# Fitting a minibinder to a bacterial PIN-like protein

The surface this binder covers on its target, a bacterial DUF5615 family PIN-like protein, consists mainly of one helix, the loop after it and the ends of the chain. It has a hydrophobic middle and a rim of polar and charged side chains.

Target sequence: MAIAYYADVHVPSAVTEGLQRREVDVVTSADDGTREWADEELLRRATELGRVLVTQDRDFLGIAADWRAGGRMFAGIVYSHQERMAVGQLVHQLELLAKCGEPGELLNQVYYLPLR

Starting binder, 93 residues: SLRALYNRIMSIKGILDGIPDEFFAELRDIFDKYLGEDPDENKDISLEEKEKLLSELVALYDKYEPEGTPEASDEQIILMILMARLREAIANQ

Modelled complex:
């Protein structure tokens, strides 16, 4: 069973559609009806669903730090700076991470892409 | 567990296009040395053994560094996932 993702509204549709074509389980904020939700509520929702949040929004890095400090659990975050990765590269690394990882592998973790 | 993560990676190698069989053979040789060949056994290896396993994974990571790009190879990405789990286990000793 592979890692499942939750993509925030700012992740380009080319990325989420590319993942779906590669049989990666991804739910978008639009699909879940949460497009206008605050960042903290999105992380809570993704975690409730057991999904790793995929984001290009730096605000989630601060939220993750606050939640760790307060002992609050999250299912994981994968952060990609918008200007550092081509769509194809991002899709490829997300696919590899999902297929090689176990559900729960990213519990309380923030992974930065591209992996180096 | 580290055993479970390793077993998963080996079970899906046929799906991972473009990664040579040699990489998976090298990974198996390393993991068999420390965890044994029985995929159902989750033996708890010592801190010293975990650190040695980590050093071997780092060496394999360096072997697969791609030429002419700062981006990690697929082999390196798989190794980063394994090393992260192992580093977590070491930290929790």
């Amino acid at each position: 069973m592979a890692i499942a993702y939750y993509a925030d509204v700012h992740v380009p549709s080319a990325v989420t559609e590319g993942l779906q074509r590669r049989e990666v389980d991804v739910v978008t904020s639009a699909d879940d009806g949460t497009r206008e939700w605050a960042d903290e509520e999105l992380l809570r929702r993704a975690t409730e669903l057991g999904r790793v949040l995929v984001t290009q929004d730096r605000d989630f890095l601060g939220i993750a730090a606050d939640w760790r400090a307060g002992g609050r659990m999250f299912a994981g975050i994968v952060y990609s700076h918008q200007e550092r990765m081509a769509v194809g590269q991002l899709v490829h690394q997300l696919e590899l991470l999902a297929k090689c990882g176990e559900p729960g592998e990213l519990l309380n973790q923030v992974y930065y892409l591209p992996l180096r | 567990s580290l055993r479970a993560l390793y077993n998963r990676i080996m079970s899906i190698k046929g799906i991972l296009d473009g990664i040579p069989d040699e990489f998976f053979a090298e990974l198996r040789d390393i993991f068999d040395k420390y965890l044994g060949e029985d995929p159902d056994e989750n033996k708890d290896i010592s801190l010293e053994e975990k650190e040695k396993l980590l050093s071997e994974l780092v060496a394999l990571y360096d072997k697969y560094e791609p030429e002419g790009t700062p981006e990690a190879s697929d082999e390196q990405i798989i190794l980063m996932i394994l090393m992260a789990r192992l580093r977590e286990a070491i930290a929790n000793q």

All structures and binding changes here are computed from modelled interfaces, and none is measured.

The binder meets the target chiefly through helices 1 and 4 and the loop leading into helix 4. Every mutation is in the binder. Each variant is compared with the parent sequence, the best design so far, and its mutations are kept only if it does better.

## Glutamate in place of Ile9, histidine in place of Ile81

Is this variant predicted to outperform the parent sequence at binding? No, it underperforms by far. In the parent, Ile9 on helix 1 rests against the target's Cys100, and Ile81 on helix 4 against its Leu97. The variant cannot be placed reliably. Burying polar groups on this hydrophobic patch is probably costly, though either mutation could be responsible.

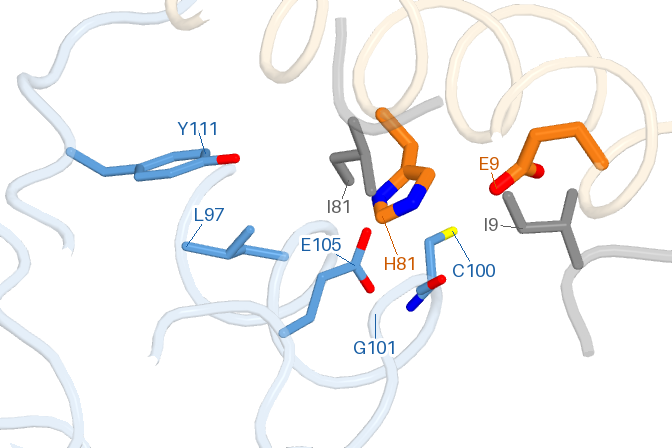
Glutamate at 9 and histidine at 81 near the target's Leu97 and Cys100, with old side chains gray, new ones orange and target residues blue. In every panel, a dashed line is a polar contact in that particular model; only those that persist from model to model count as bonds in the text.

## Phenylalanine in place of Leu5, leucine in place of Asp74

Is modelled binding enhanced by this pair? No, it is diminished, and the binding position becomes uncertain. Leu5 on helix 1 touches the target's Glu102 and hydrogen-bonds to it through the backbone. Asp74 on helix 4 hydrogen-bonds to the target's His92 and lies against Leu96. A leucine side chain cannot make that bond, which may explain part of the loss.

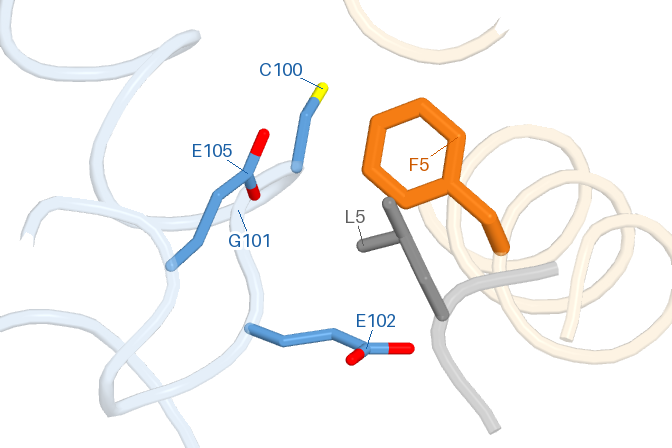
Phenylalanine in place of Leu5, near the target's Glu102 and Glu105.

## Tryptophan in place of Tyr61, leucine in place of Ile78

Would swapping the parent for this variant improve predicted binding? No, it is a setback. Tyr61 on helix 3 hydrogen-bonds to the backbone of the target's Arg116, while Ile78 on helix 4 contacts its Cys100. Tryptophan lacks tyrosine's hydroxyl and leucine branches differently, but with no dependable model of the complex, the cause stays open.

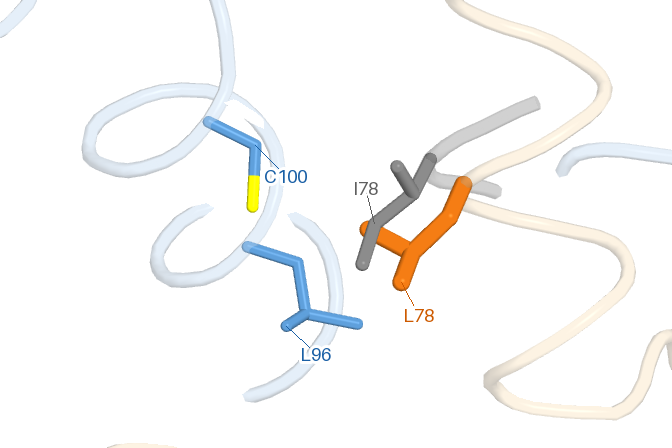
Leucine in place of Ile78, beside the target's Leu96 and Cys100.

## Proline in place of Asn42, phenylalanine in place of Asp74

Are these mutations predicted to strengthen or weaken binding? They weaken it greatly, leaving no convincing bound arrangement. Asn42 lies in a loop without lasting target contact, so suspicion falls on losing Asp74's hydrogen bond to the target's His92. Proline could also strain the binder's fold.

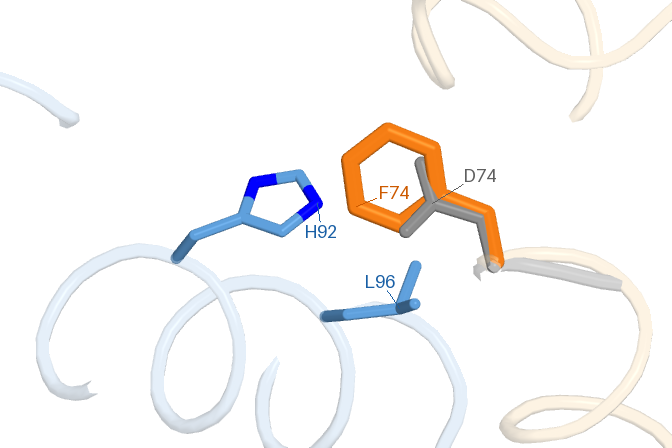
Phenylalanine in place of Asp74 near the target's His92 and Leu96, with the variant laid onto the earlier design's pose.

## Tryptophan in place of Ala72

Does this variant outperform the parent in predicted binding? No, it underperforms. Ala72, in the loop before helix 4, nestles against the target's Arg116. With tryptophan there, the model finds no trustworthy fit, suggesting too little room for a large ring.

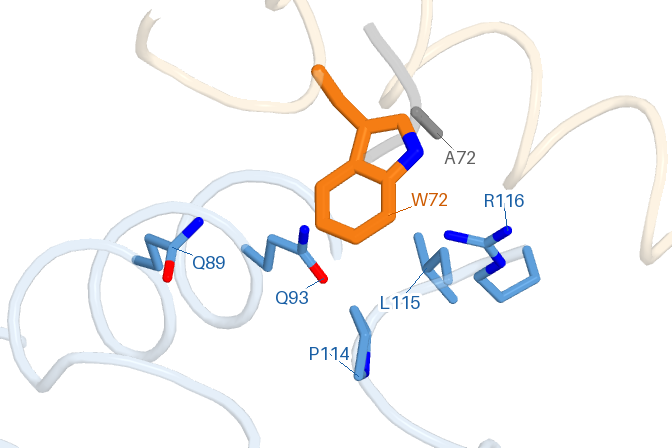
Tryptophan in place of Ala72, near the target's Leu115 and Arg116.

## Asparagine in place of Leu5, lysine in place of Arg85

Is computed binding enhanced by these mutations? No, it is essentially unaltered, so the parent stays. Asn5 trades leucine's contacts with the target's Glu102 for a hydrogen bond to the Cys100 backbone. On helix 4, Lys85 forms a salt bridge with the target's Glu102, whereas arginine pairs with Glu105. Meanwhile, Cys100 gains contact with the binder's Ile81 and loses Ile12. The exchanges appear to balance.

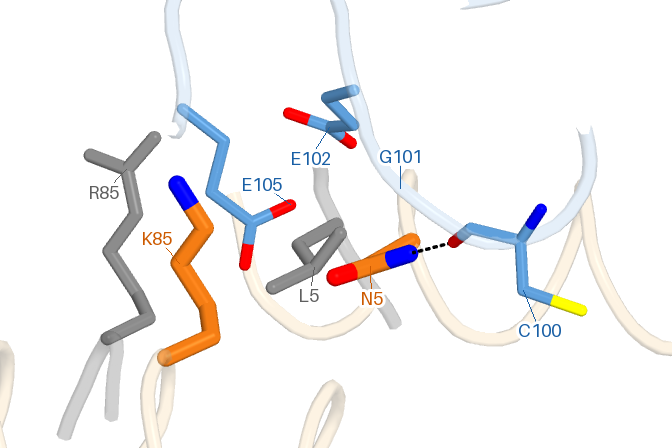
Asparagine at 5 and lysine at 85, near the target's Cys100, Glu102 and Glu105.

## Valine in place of Ile12

Would adopting this variant improve expected binding? Yes, it is a large improvement, and it becomes the parent sequence. Ile12 on helix 1 touches the target's Lys99 and Cys100, while valine keeps only Lys99. The binder's Ile78 gains contact with the target's Leu96, and Leu5 loses its backbone bond to Glu102. The smaller side chain may let the helices settle better, but the contacts alone do not explain so large a gain.

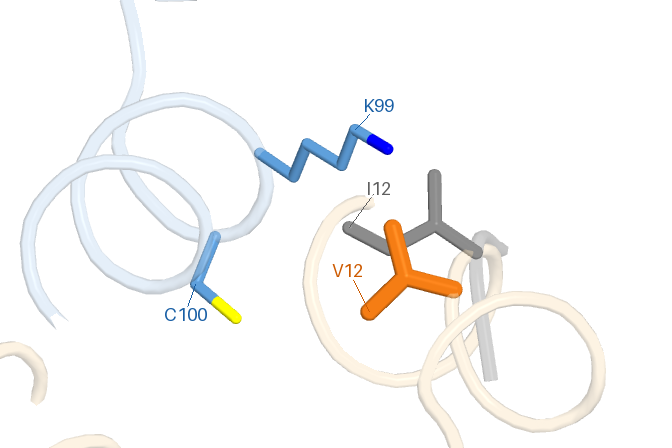
Valine in place of Ile12, beside the target's Lys99 and Cys100.

## Phenylalanine in place of Ala4, alanine in place of Asp74

Is this pair predicted to strengthen or weaken binding? It weakens it sharply. Phe4 on helix 1 leans on the target's Glu102, which Ala4 only grazes. Ala74, however, loses the hydrogen bond to the target's His92 and scarcely reaches it or Leu96. The binder's Leu5, Ala72 and Ile78 also lose contacts, although Ile15 picks up the target's Lys99. The added packing seems a poor substitute for aspartate's bond.

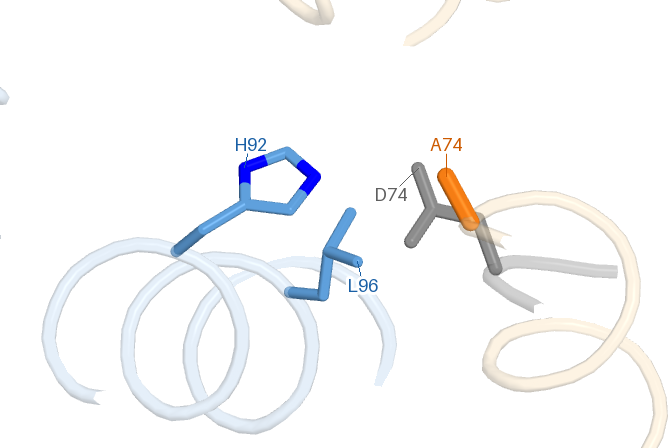
Alanine in place of Asp74, near the target's His92 and Leu96.

## Valine in place of Ile78

Is this variant expected to outperform the parent at binding? No, they perform alike, and Ile78 stays. Isoleucine sits against the target's Leu96 and Cys100, which the shorter valine merely brushes, while the binder's Ile15 gains contact with Lys99. Close packing at position 78 appears dispensable, or is compensated elsewhere.

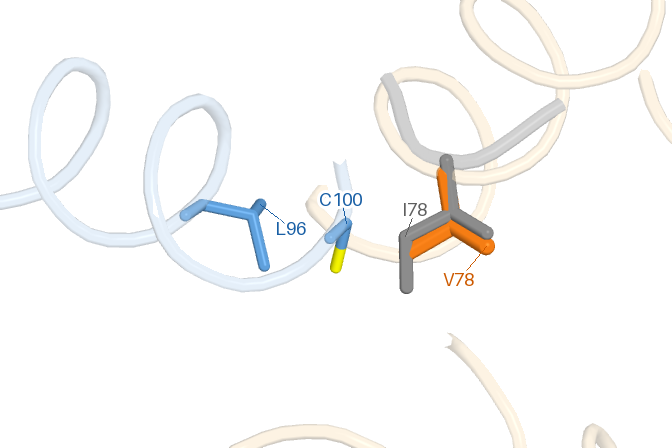
Valine in place of Ile78, near the target's Leu96 and Cys100.

## Lysine in place of Arg8, histidine in place of Asp74

Is predicted binding enhanced by this variant? No, it is greatly diminished, and no clear docking position emerges. Arg8 on helix 1 hydrogen-bonds to the backbone of the target's Met1, Lys99 and Gly101. Lysine keeps the charge but lacks arginine's broad spread of hydrogen-bond donors, and histidine removes the carboxylate facing the target's His92. Either could be damaging.

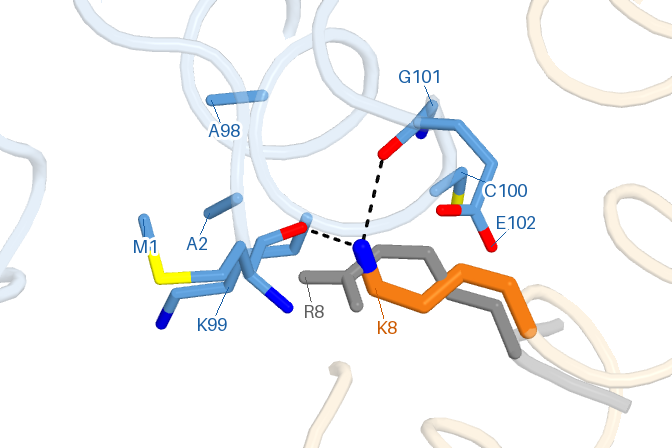
Lysine in place of Arg8, near the target's Met1, Lys99 and Gly101.

## Valine in place of Leu5, asparagine in place of Val12

Would switching to this variant improve modelled binding? No, it is a major setback, with the binder's placement left in doubt. In the parent, Leu5 contacts the target's Glu105 and Val12 its Lys99. Asparagine puts a polar amide against what is probably lysine's hydrocarbon stem, while valine shortens the reach of position 5. Their effects cannot be separated.

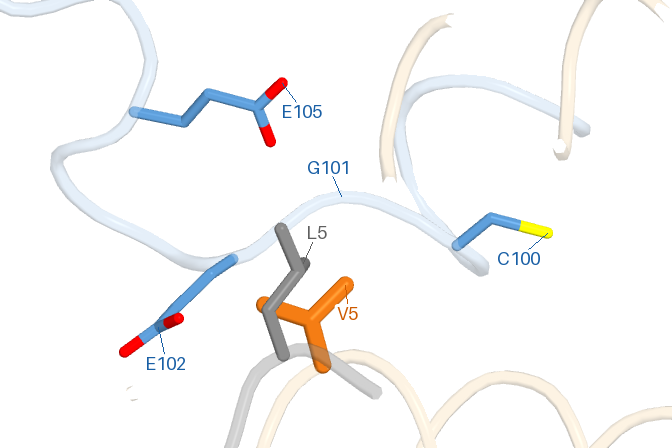
Valine in place of Leu5, near the target's Glu102 and Glu105.

## Isoleucine in place of Leu16, isoleucine in place of Met80

Is this variant predicted to strengthen or weaken binding? It strengthens it, and both mutations join the parent sequence. In the loop after helix 1, Ile16 keeps leucine's contact with the target's Leu96 and adds Lys99. Ile80 on helix 4 covers the target's Leu115 and Arg116, as methionine does.

Arg116 gains a salt bridge to the binder's Glu65 and a hydrogen bond to the Pro70 backbone. The binder's Glu71 and Ala72 lose hydrogen bonds, and Ile78 leaves Leu96. A firmer hold on the target's C-terminus may underlie the gain, though neither mutation can be credited alone.

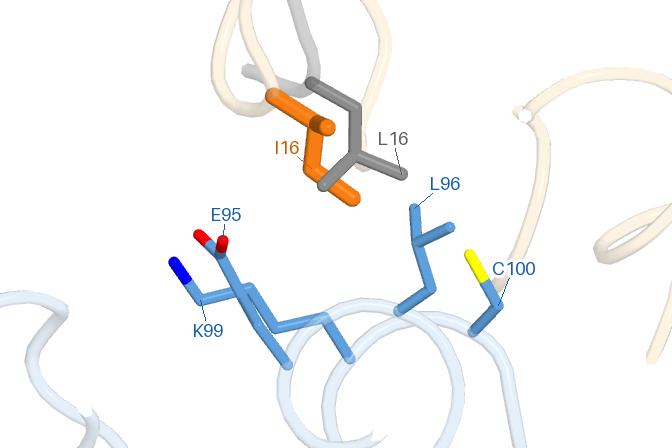
Isoleucine in place of Leu16, beside the target's Leu96 and Lys99.

## Isoleucine in place of Arg8, leucine in place of Ile9

Does this variant outperform the parent in computed binding? No, it underperforms. Leu9 preserves the contact with the target's Cys100, which the binder's Ile81 now touches too. Ile8 still lies against Cys100 and Glu102 but cannot make arginine's hydrogen bonds to the target backbone, the likeliest source of the loss.

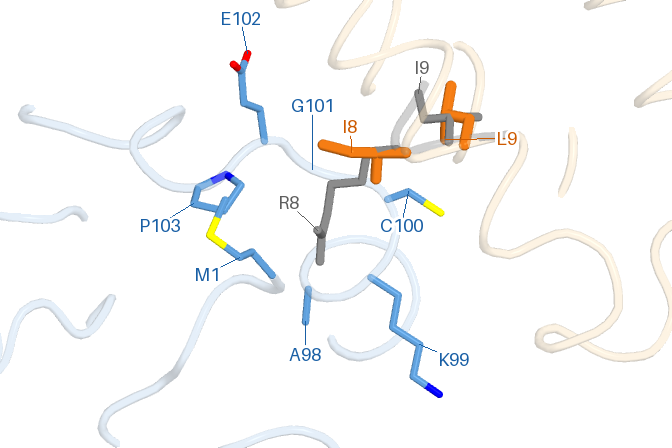
Isoleucine at 8 and leucine at 9, near the target's Met1, Lys99, Cys100 and Gly101.

## Tryptophan in place of Tyr61, aspartate in place of Gln76

Is expected binding enhanced by this pair? No, it is much diminished. By now Tyr61 only skims the target's Arg116, as does tryptophan. Gln76 on helix 4 hydrogen-bonds to Arg116, but the shorter aspartate makes no lasting contact, and the binder's Glu65 loses its salt bridge too. An opposite charge apparently helps little unless it can reach its partner.

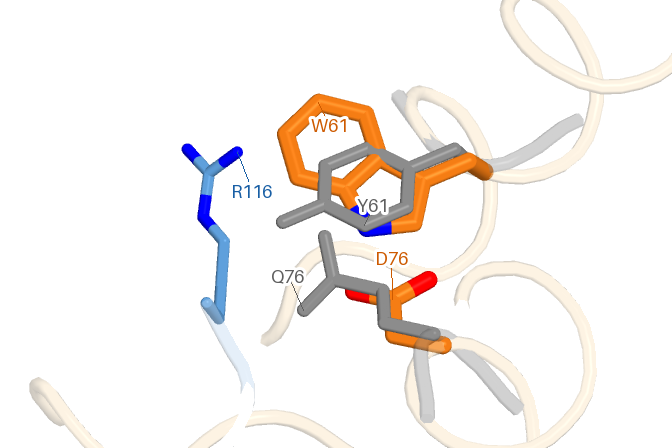
Tryptophan at 61 and aspartate at 76, with the target's Arg116.

## Methionine in place of Leu53, leucine in place of Ile81

Would replacing the parent with this variant improve predicted binding? Yes, it is an improvement, and both mutations are carried forward. Position 53 on helix 3 has no persistent target contact either way. Leu81 extends isoleucine's contact with the target's Leu97 to Cys100 and Tyr111. The binder's Glu71 gains packing against Gln89, while Leu5, Val12 and Ile16 shed some contacts. Better filling of the hydrophobic patch is a plausible cause, although Met53 may contribute indirectly.

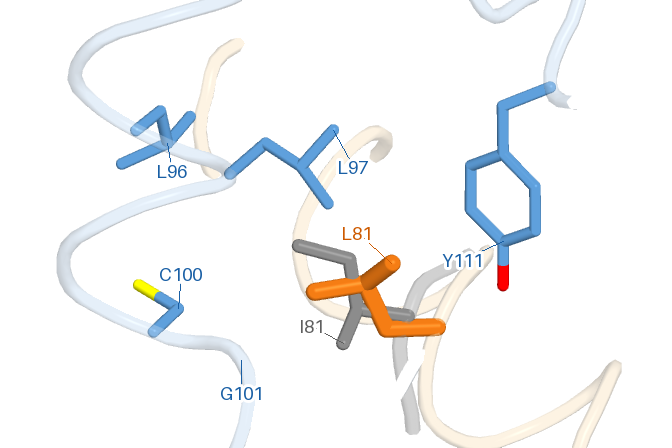
Leucine in place of Ile81, among the target's Leu97, Cys100 and Tyr111.

## Leucine in place of Glu65, asparagine in place of Glu71

Are these loop mutations predicted to strengthen or weaken binding? They weaken it severely, and the modelled complex becomes unreliable. Glu65 pairs with the target's Arg116, and Glu71 rests on its Gln89. Leucine cannot form the salt bridge and asparagine has less reach, so both may loosen this edge.

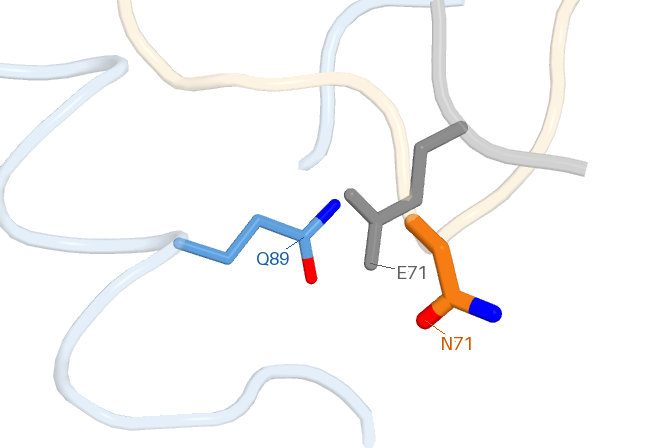
Asparagine in place of Glu71 near the target's Gln89, with the variant laid onto the earlier design's pose.

## Valine in place of Ile9, valine in place of Ile77

Is this variant modelled to outperform the parent at binding? No, it underperforms. Val9 hardly reaches the target's Cys100. On helix 4, Ile77 spans the target's Gln93, Leu96 and Leu115, whereas valine retains only Leu96. New contacts from the binder's Arg8 and Val12 seem not to offset the thinner packing.

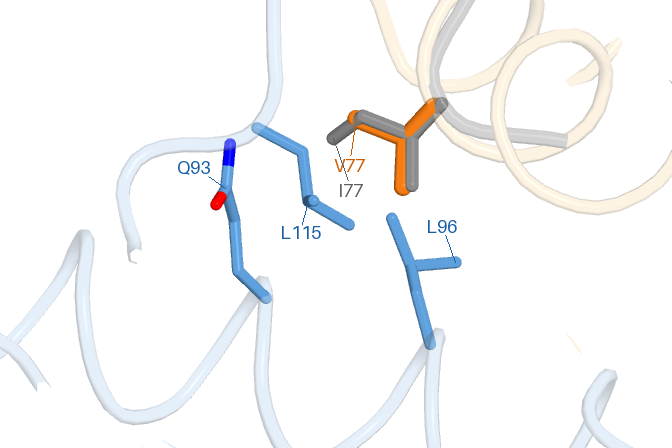
Valine in place of Ile77, near the target's Gln93, Leu96 and Leu115.

## Proline in place of Ser1, glutamate in place of Ile16

Is modelled binding enhanced by these mutations? No, it is heavily diminished. Ser1 at the binder's tip grazes the target's Glu102, Ile16 contacts its Leu96, and neither replacement holds on to the target. The binder's Arg8 exchanges its bonds to the target's Met1 and Lys99 for ones to Cys100 and Glu102, and Leu5 moves from Glu105 to Cys100. A charge facing hydrophobic Leu96 may be what displaces helix 1.

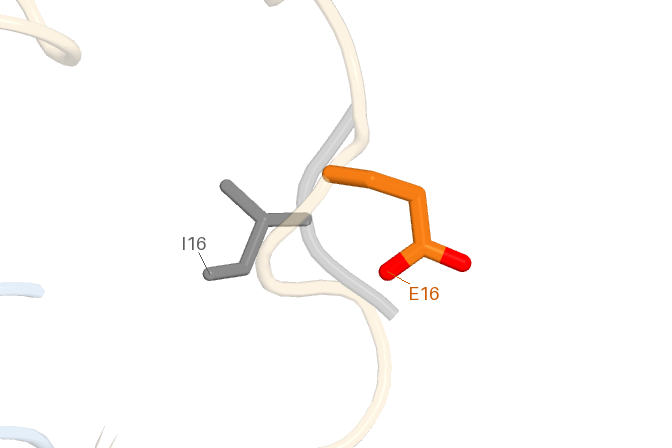
Glutamate in place of Ile16, with the old binder laid onto the new pose and no target residue close enough to draw.

## Leucine in place of Asp74, valine in place of Leu81

Would exchanging the parent for this variant improve computed binding? No, it is a large setback, with no credible placement on the target. Leucine removes the group that hydrogen-bonds to the target's His92, and valine is probably too short to span Leu97, Cys100 and Tyr111 as Leu81 does.

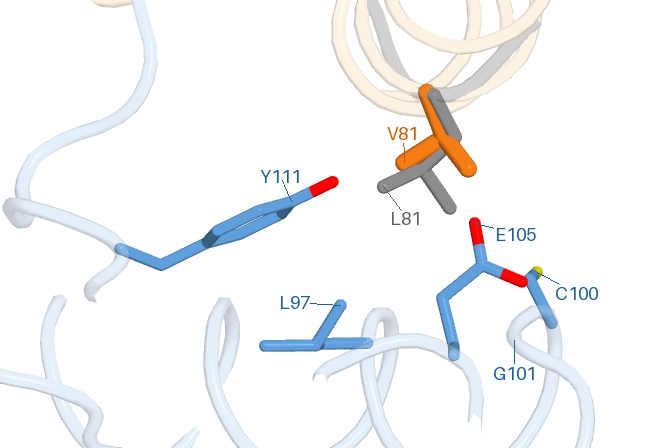
Valine in place of Leu81 near the target's Leu97, Cys100 and Tyr111, with the variant laid onto the earlier design's pose.

## What the target wants from a binder

The best design carries valine in place of Ile12, isoleucine in place of both Leu16 and Met80, methionine in place of Leu53 and leucine in place of Ile81. Its interface is modelled with confidence, and its predicted binding is far better than at the start.

Final binder: SLRALYNRIMSVKGIIDGIPDEFFAELRDIFDKYLGEDPDENKDISLEEKEKMLSELVALYDKYEPEGTPEASDEQIILILLMARLREAIANQ

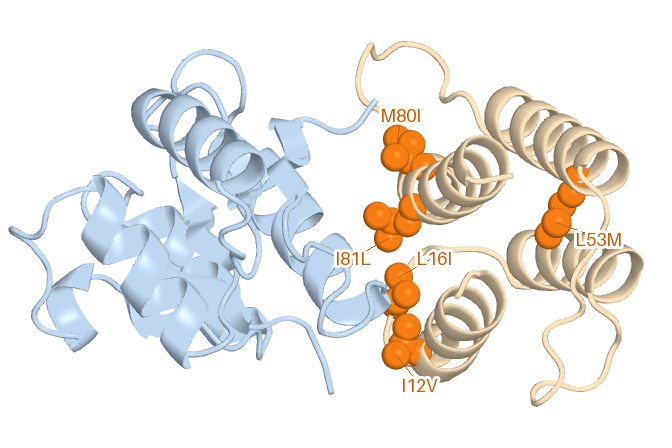
The whole final complex, with the target pale blue, the binder pale orange and side chains that differ from the start as orange spheres.

The predictions favor closely sized aliphatic side chains over the target's Leu96, Leu97, Cys100, Tyr111 and Leu115: isoleucine at binder positions 9, 16, 77 and 80, and leucine at 81. Valine at 12 gives the clearest gain from a lone mutation, and position 78 tolerates valine too.

Around that patch, they favor precise polar partners: Arg8 for the target backbone at Met1, Lys99 and Gly101, Asp74 for His92, and Glu65 and Gln76 for Arg116. Every variant lacking Asp74 fares worse, although each also carries another mutation. Arginine or lysine at 85 appears to suit the target's Glu102 and Glu105.

The predictions argue against a bulky ring at binder position 72. Less firmly, because the evidence comes from paired mutations, they disfavor polar or charged groups at 9, 12, 16 and 81, and shorter side chains at 9, 76, 77 and 81.